Biochemist: The target is Immunity protein 50 from Hyphomicrobiales.

Target sequence: MAKAAIGDLEGGAALCAWFEGAPSFHDATLRELELRQGAPSRLITHAFRMGSEVDAQGYFRLTKHVDVTFTIFELIEVQLFEFTEAGIMFGLDIEIDTDGTTLSFDSSYGVHGRIKAKRVVVSFEPRPIGSF

Starting minibinder: QINALPIIILKGGILVITILDADGRILERREYDLADPDVEIPFIREFVNPRTGAPLRVTLIRPKRRRHR

Predicted structure:
Amino acid sequence: MAKAAIGDLEGGAALCAWFEGAPSFHDATLRELELRQGAPSRLITHAFRMGSEVDAQGYFRLTKHVDVTFTIFELIEVQLFEFTEAGIMFGLDIEIDTDGTTLSFDSSYGVHGRIKAKRVVVSFEPRPIGSF
Amino acid sequence: QINALPIIILKGGILVITILDADGRILERREYDLADPDVEIPFIREFVNPRTGAPLRVTLIRPKRRRHR
Repeated sequence: MAKAAIGDLEGGAALCAWFEGAPSFHDATLRELELRQGAPSRLITHAFRMGSEVDAQGYFRLTKHVDVTFTIFELIEVQLFEFTEAGIMFGLDIEIDTDGTTLSFDSSYGVHGRIKAKRVVVSFEPRPIGSF
Repeated sequence: QINALPIIILKGGILVITILDADGRILERREYDLADPDVEIPFIREFVNPRTGAPLRVTLIRPKRRRHR
């Protein structure tokens, strides 16, 4: 089992170039999940970069808002716990081995668990503030 | 293990689990509103892809959320 960066996934290098780093998915949200056997699955998240500076109201500035879509092929295992309406997650880690790719949600708070599949492809769509 | 095709959709705080047989008929459908603190999800199943024979293990668990402490 080998830890990997999101940039090691198909499409992930382009995300990392645009994001100017690898998103940690800290406090990201699970916007949509569609899991199918026999057809591609999708995981859509909303992520951002948390800056070190605070705004006038004392909150950290959030930039680089982005919808990150994981297109998931040939599911092997799905374990998900602690679903909430908000879908908040603490973080997302990636592992690549000879049997496939694992997306692991950090168990500190929010939705957690793992999704394992033979192949995972990343795409993204920047989401400027107010585009909702 | 069952020869069935799961479709699991989580969107807008609603989790829908549909299990189809090889002919596309619904064997089971569950819907959970995650905004409801009394909702409990004990879904643990093993599936076998009818076309390829590949196994898939699914565990979806949410206990009731505590409201009274």

Structural biologist: All structures and binding effects here are computed estimates, untested by experiment.

Biochemist: Does the binder with N49→D and I61→T bind more or less avidly than the starting design?

Structural biologist: Far more avidly, by prediction, so it becomes the reference. Binder D49 rests against target Q37, as asparagine does. T61 keeps the backbone hydrogen bonds to target L80 and E82 but gives up isoleucine's packing on F81, and binder P6 loses its packing on Q37. These contacts don't explain the gain.

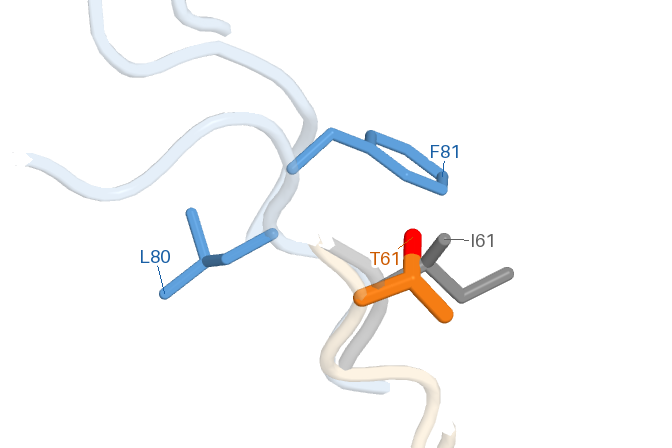
Binder I61→T beside target L80 and F81, with the old side chain gray, the new one orange and target residues blue. Here and below, any dashes link polar atoms that lie close in one sampled model; a bond that most other predictions lack is treated as absent in the text.

Biochemist: Would T59→Q with T61→I be a gain or a loss?

Structural biologist: Neither, in the prediction, so the reference stands. Binder Q59 adds a hydrogen bond to target Q79 but loses contact with F81, which I61 picks up. Both keep their backbone bonds to the target's strand.

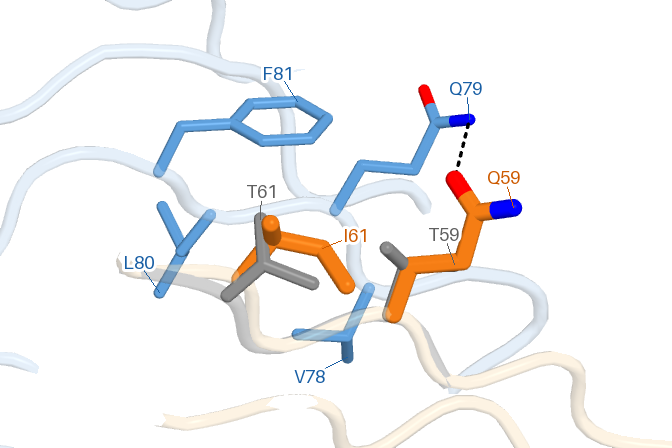
T59→Q and T61→I with target V78, Q79, L80 and F81.

Biochemist: Weaker or stronger: the binder with T59→Q and T61→E?

Structural biologist: Predicted stronger, and this is the new reference. Binder Q59 hydrogen-bonds to target Q79, and both Q59 and E61 pack on F81. At target F83, binder L15 gains contact, while L10 loses its packing and R62 its hydrogen bond. Only position 61 differs from the previous candidate, so glutamate appears preferable to isoleucine here, perhaps because it can lie against the ring with its charge in water.

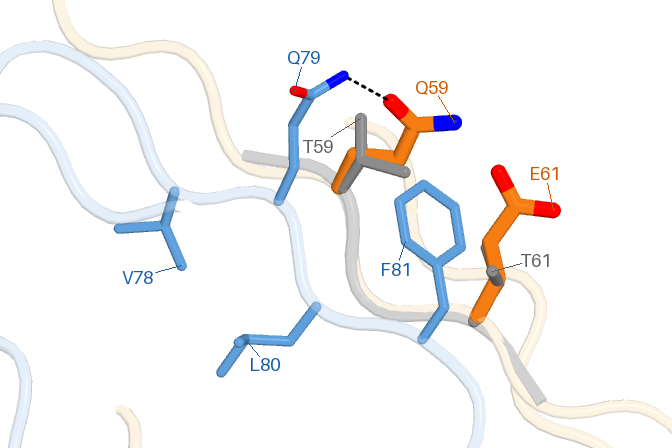
T59→Q and T61→E with target V78, Q79, L80 and F81.

Biochemist: Is it true that I8→M with E61→D leaves binding unaffected?

Structural biologist: No, predicted binding drops sharply. Binder M8 keeps isoleucine's contacts with target L35. The shorter D61 still touches target F81 but loses the backbone bond to E82. Binder Q59 also lets go of target Q79, and binder R65 of target E85, suggesting that this end of the interface loosens.

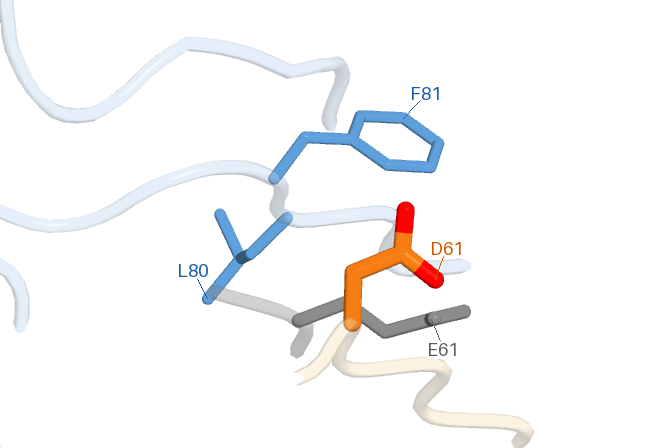
E61→D with target L80 and F81.

Biochemist: Your verdict on I41→D with D49→V: help, hindrance or neither?

Structural biologist: A major predicted hindrance, with no reliable bound arrangement. In the reference, binder I41 packs on target F83 and D49 on Q37. A charge beside an aromatic ring and a hydrocarbon beside an amide could each be unfavorable.

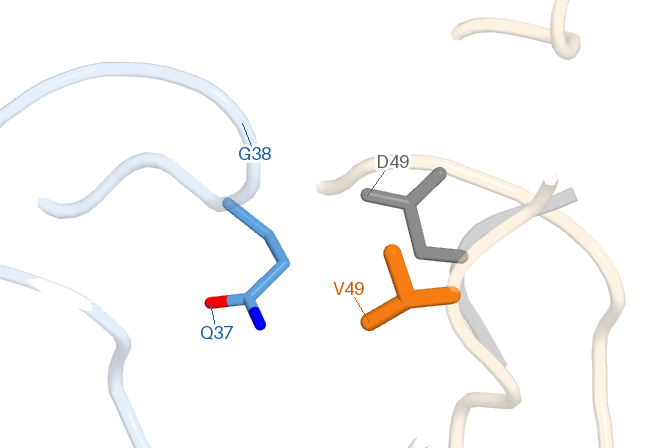
D49→V with target Q37 and G38.

Biochemist: Suppose we swap in D49→N and E61→I. Is that an upgrade?

Structural biologist: No, a large predicted downgrade. Both positions keep their contacts, and binder L10 regains target F83, so the contacts offer no explanation. But this differs from the second candidate only in having N49, and it falls further behind the reference, which suggests that aspartate matters there.

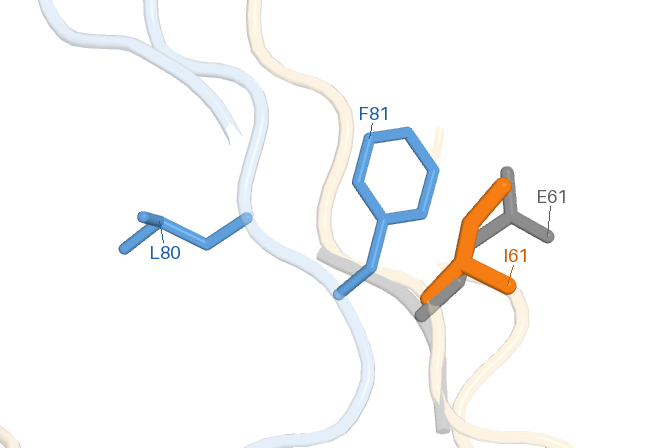
E61→I with target L80 and F81.

Biochemist: With L10→F and L15→I, is binding more or less avid?

Structural biologist: Much less avid, as modelled, and the placement becomes uncertain. In the reference, binder L10 packs on target L30 and makes a backbone bond with L33, while L15 meets F83. Both replacements are hydrophobic, so the trouble may be shape: a bulky ring, or branching nearer the backbone.

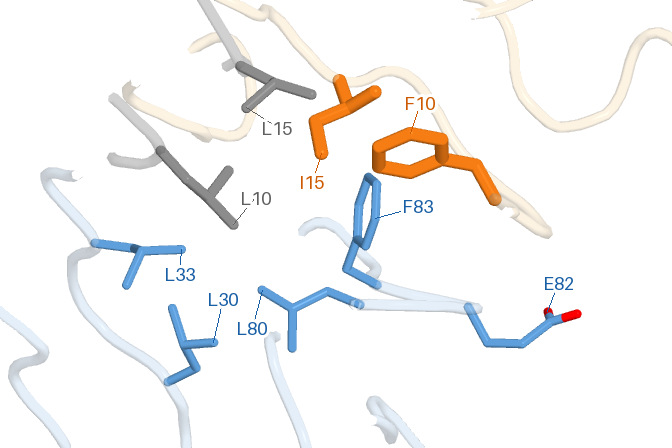
L10→F and L15→I laid onto the reference pose, with target L30, L33, L80, E82 and F83.

Biochemist: Is D49→H with P63→E a gain or a loss?

Structural biologist: A heavy predicted loss, without a dependable complex. Histidine removes the binder's negative charge beside target Q37. Binder P63 only grazes target E82, but glutamate would free a constrained loop and bring like charges together. Either substitution could be responsible.

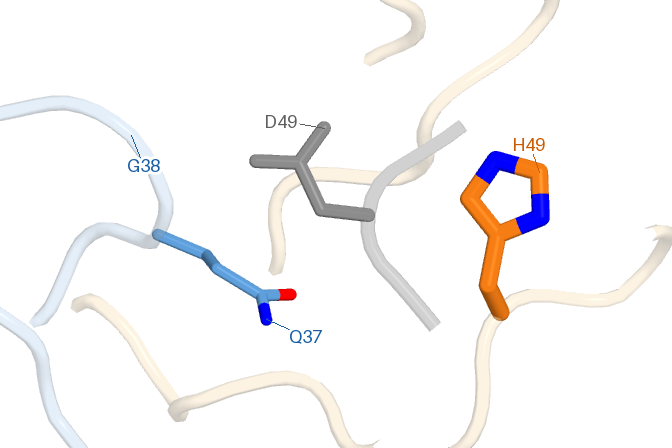
D49→H laid onto the reference pose, with target Q37 and G38.

Biochemist: Weaker or stronger with L10→I and L60→S?

Structural biologist: Predicted far weaker, with no convincing docking. Binder L60 normally packs on target L80 and F83, and a small, polar serine would probably leave them uncovered. I10 may also fit target L30 less well than leucine does.

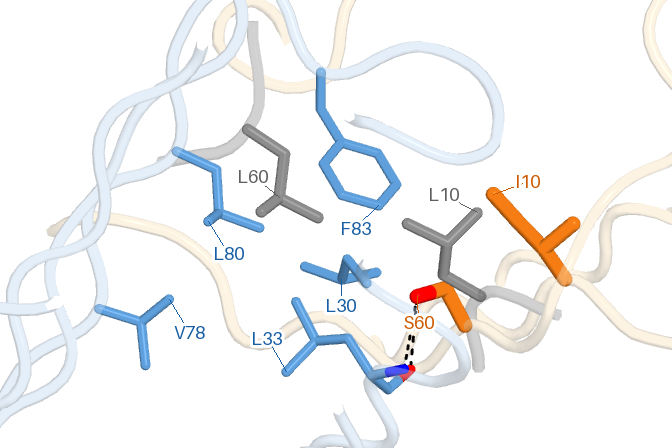
L10→I and L60→S with target L30, L33, V78, L80 and F83.

Biochemist: Would I7→E with E61→R leave binding unchanged?

Structural biologist: No, it is predicted to drop. Binder E7 keeps the packing on target R36 and adds a salt bridge, while R61 preserves glutamate's backbone bonds and F81 contact. However, binder R65 loses its salt bridge to target E85. A new charge pair doesn't guarantee a net gain.

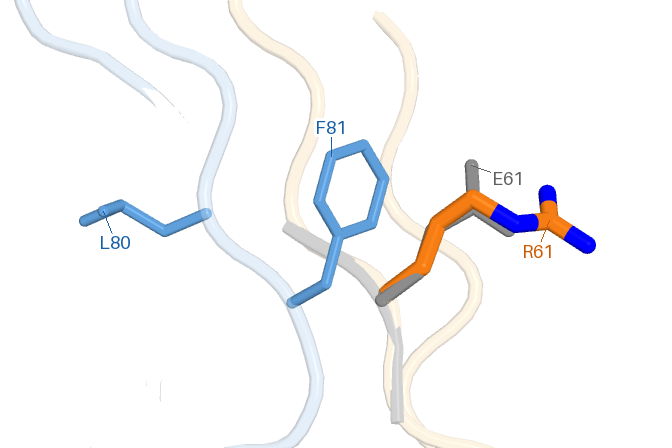
E61→R with target L80 and F81.

Biochemist: Do L15→D and E61→K help, hinder or neither?

Structural biologist: They hinder greatly in the prediction, leaving no trustworthy pose. Aspartate puts a charge where binder L15 meets target F83, and could disturb the binder's own fold. Lysine reverses the charge beside target F81. Their effects can't be separated.

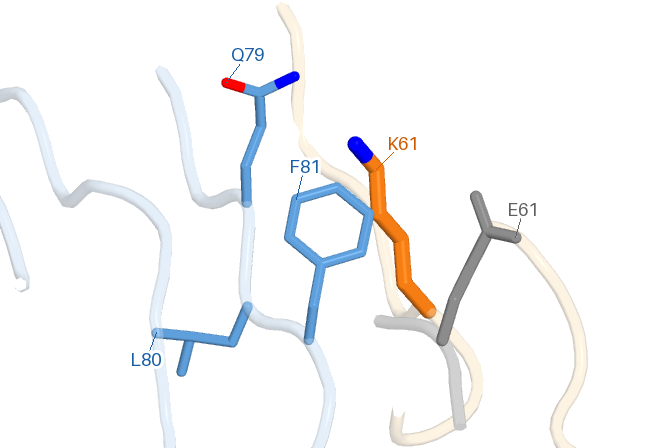
E61→K laid onto the reference pose, with target Q79, L80 and F81.

Biochemist: Suppose R62→M and R65→F go in. An upgrade?

Structural biologist: No, a steep computed downgrade. Binder M62 still packs on target F83, but F65 cannot replace arginine's salt bridge to E85 and finds no stable partner. Binder L34 also loses target T84 and E85, and I41 loses F83, though L10 regains it. The hold on this target loop seems to slacken.

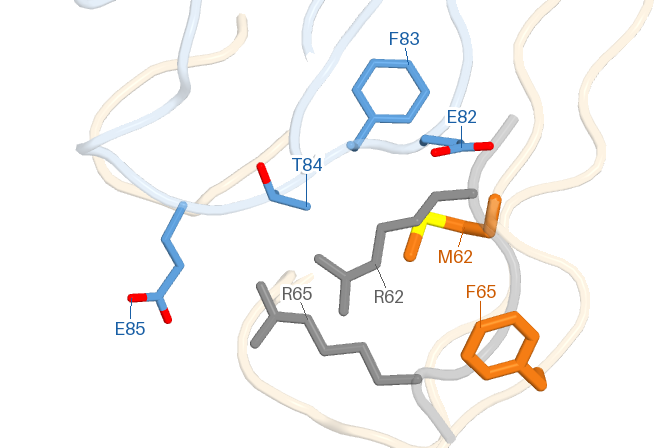
R62→M and R65→F with target E82, F83, T84 and E85.

Biochemist: More or less avid with G12→L and L34→M?

Structural biologist: Far less avid, by prediction. Binder G12 brushes target R31, whereas leucine makes no lasting contact and may strain the loop. Binder L34 packs on target F83, T84 and E85, but methionine only skims the first two. Binder I41, R62 and R65 lose their contacts with that target loop too.

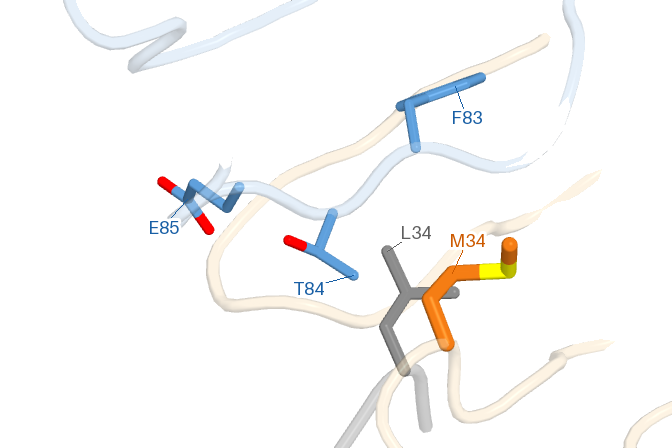
L34→M with target F83, T84 and E85.

Biochemist: Gain or loss for P6→T with I8→V?

Structural biologist: A large predicted loss, with the binding position unresolved. In the reference, binder P6 lightly touches target L35 through Q37, and I8 both packs on and backbone-bonds to L35. Valine offers less surface, and losing proline may loosen the strand.

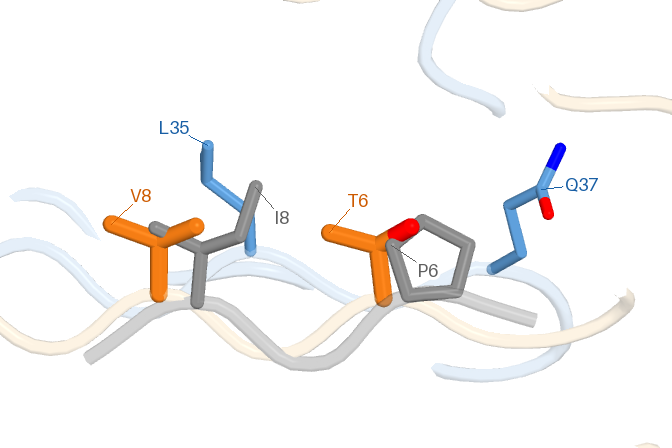
P6→T and I8→V with target L35 and Q37.

Biochemist: Weaker or stronger with L34→E and P63→V?

Structural biologist: Much weaker, as computed, and no pose is well supported. Glutamate replaces the binder's leucine against target F83 and near acidic E85, plausibly trading packing for repulsion. Valine removes the proline's constraint near target E82.

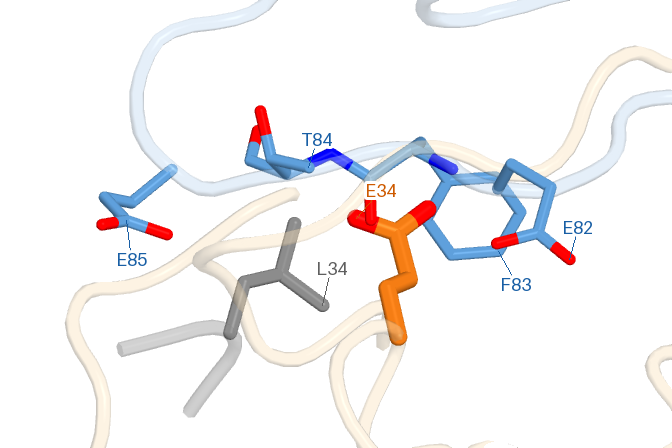
L34→E laid onto the reference pose, with target E82, F83, T84 and E85.

Biochemist: Is binding unaffected by K11→R with L60→E?

Structural biologist: No, predicted binding falls steeply, with no credible complex. Arginine could in principle keep binder K11's salt bridge to target E32. I suspect E60 more, since it puts a charge against target L80 and F83, but neither substitution appears alone.

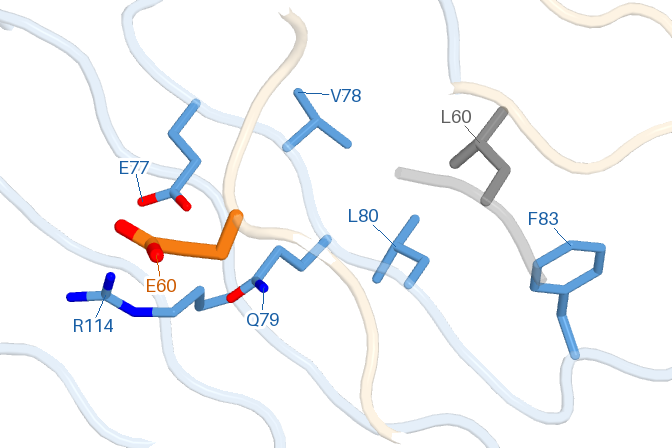
L60→E with target E77, V78, Q79, L80, F83 and R114.

Biochemist: Which design is best overall?

Structural biologist: The third candidate, carrying N49→D, T59→Q and I61→E relative to the start. Its modelled interface is confident, and its predicted binding is far better.

Final sequence: QINALPIIILKGGILVITILDADGRILERREYDLADPDVEIPFIREFVDPRTGAPLRVQLERPKRRRHR

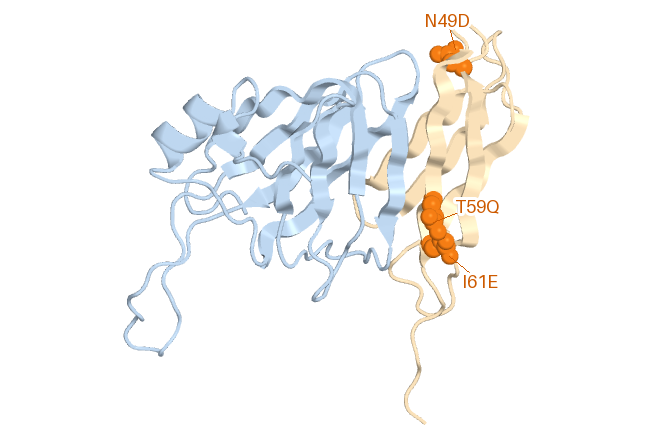
The final complex, with the target pale blue, the binder pale orange and side chains differing from the start as orange spheres.

Biochemist: What does this target want from a binder?

Structural biologist: The predictions favor two binder strands pairing with target backbone: positions 8 and 10 with L35 and L33, and 57, 59 and 61 with I76 through E82. They favor hydrophobic binder side chains, with I8 on target L35, L10 on L30, and L15, L34, I41 and L60 around F83.

Among polar residues, the preferred binder has D49 beside target Q37, Q59 bonding to Q79 and E61 against F81. Its K11, R57 and R65 form salt bridges with target E32, E77 and E85.

The predictions discourage acidic replacements in the cluster around target F83, reshaping the binder's hydrophobic residues, and losing D49, E61 or R65. Because the substitutions come in pairs, most of these single-position preferences remain inferences.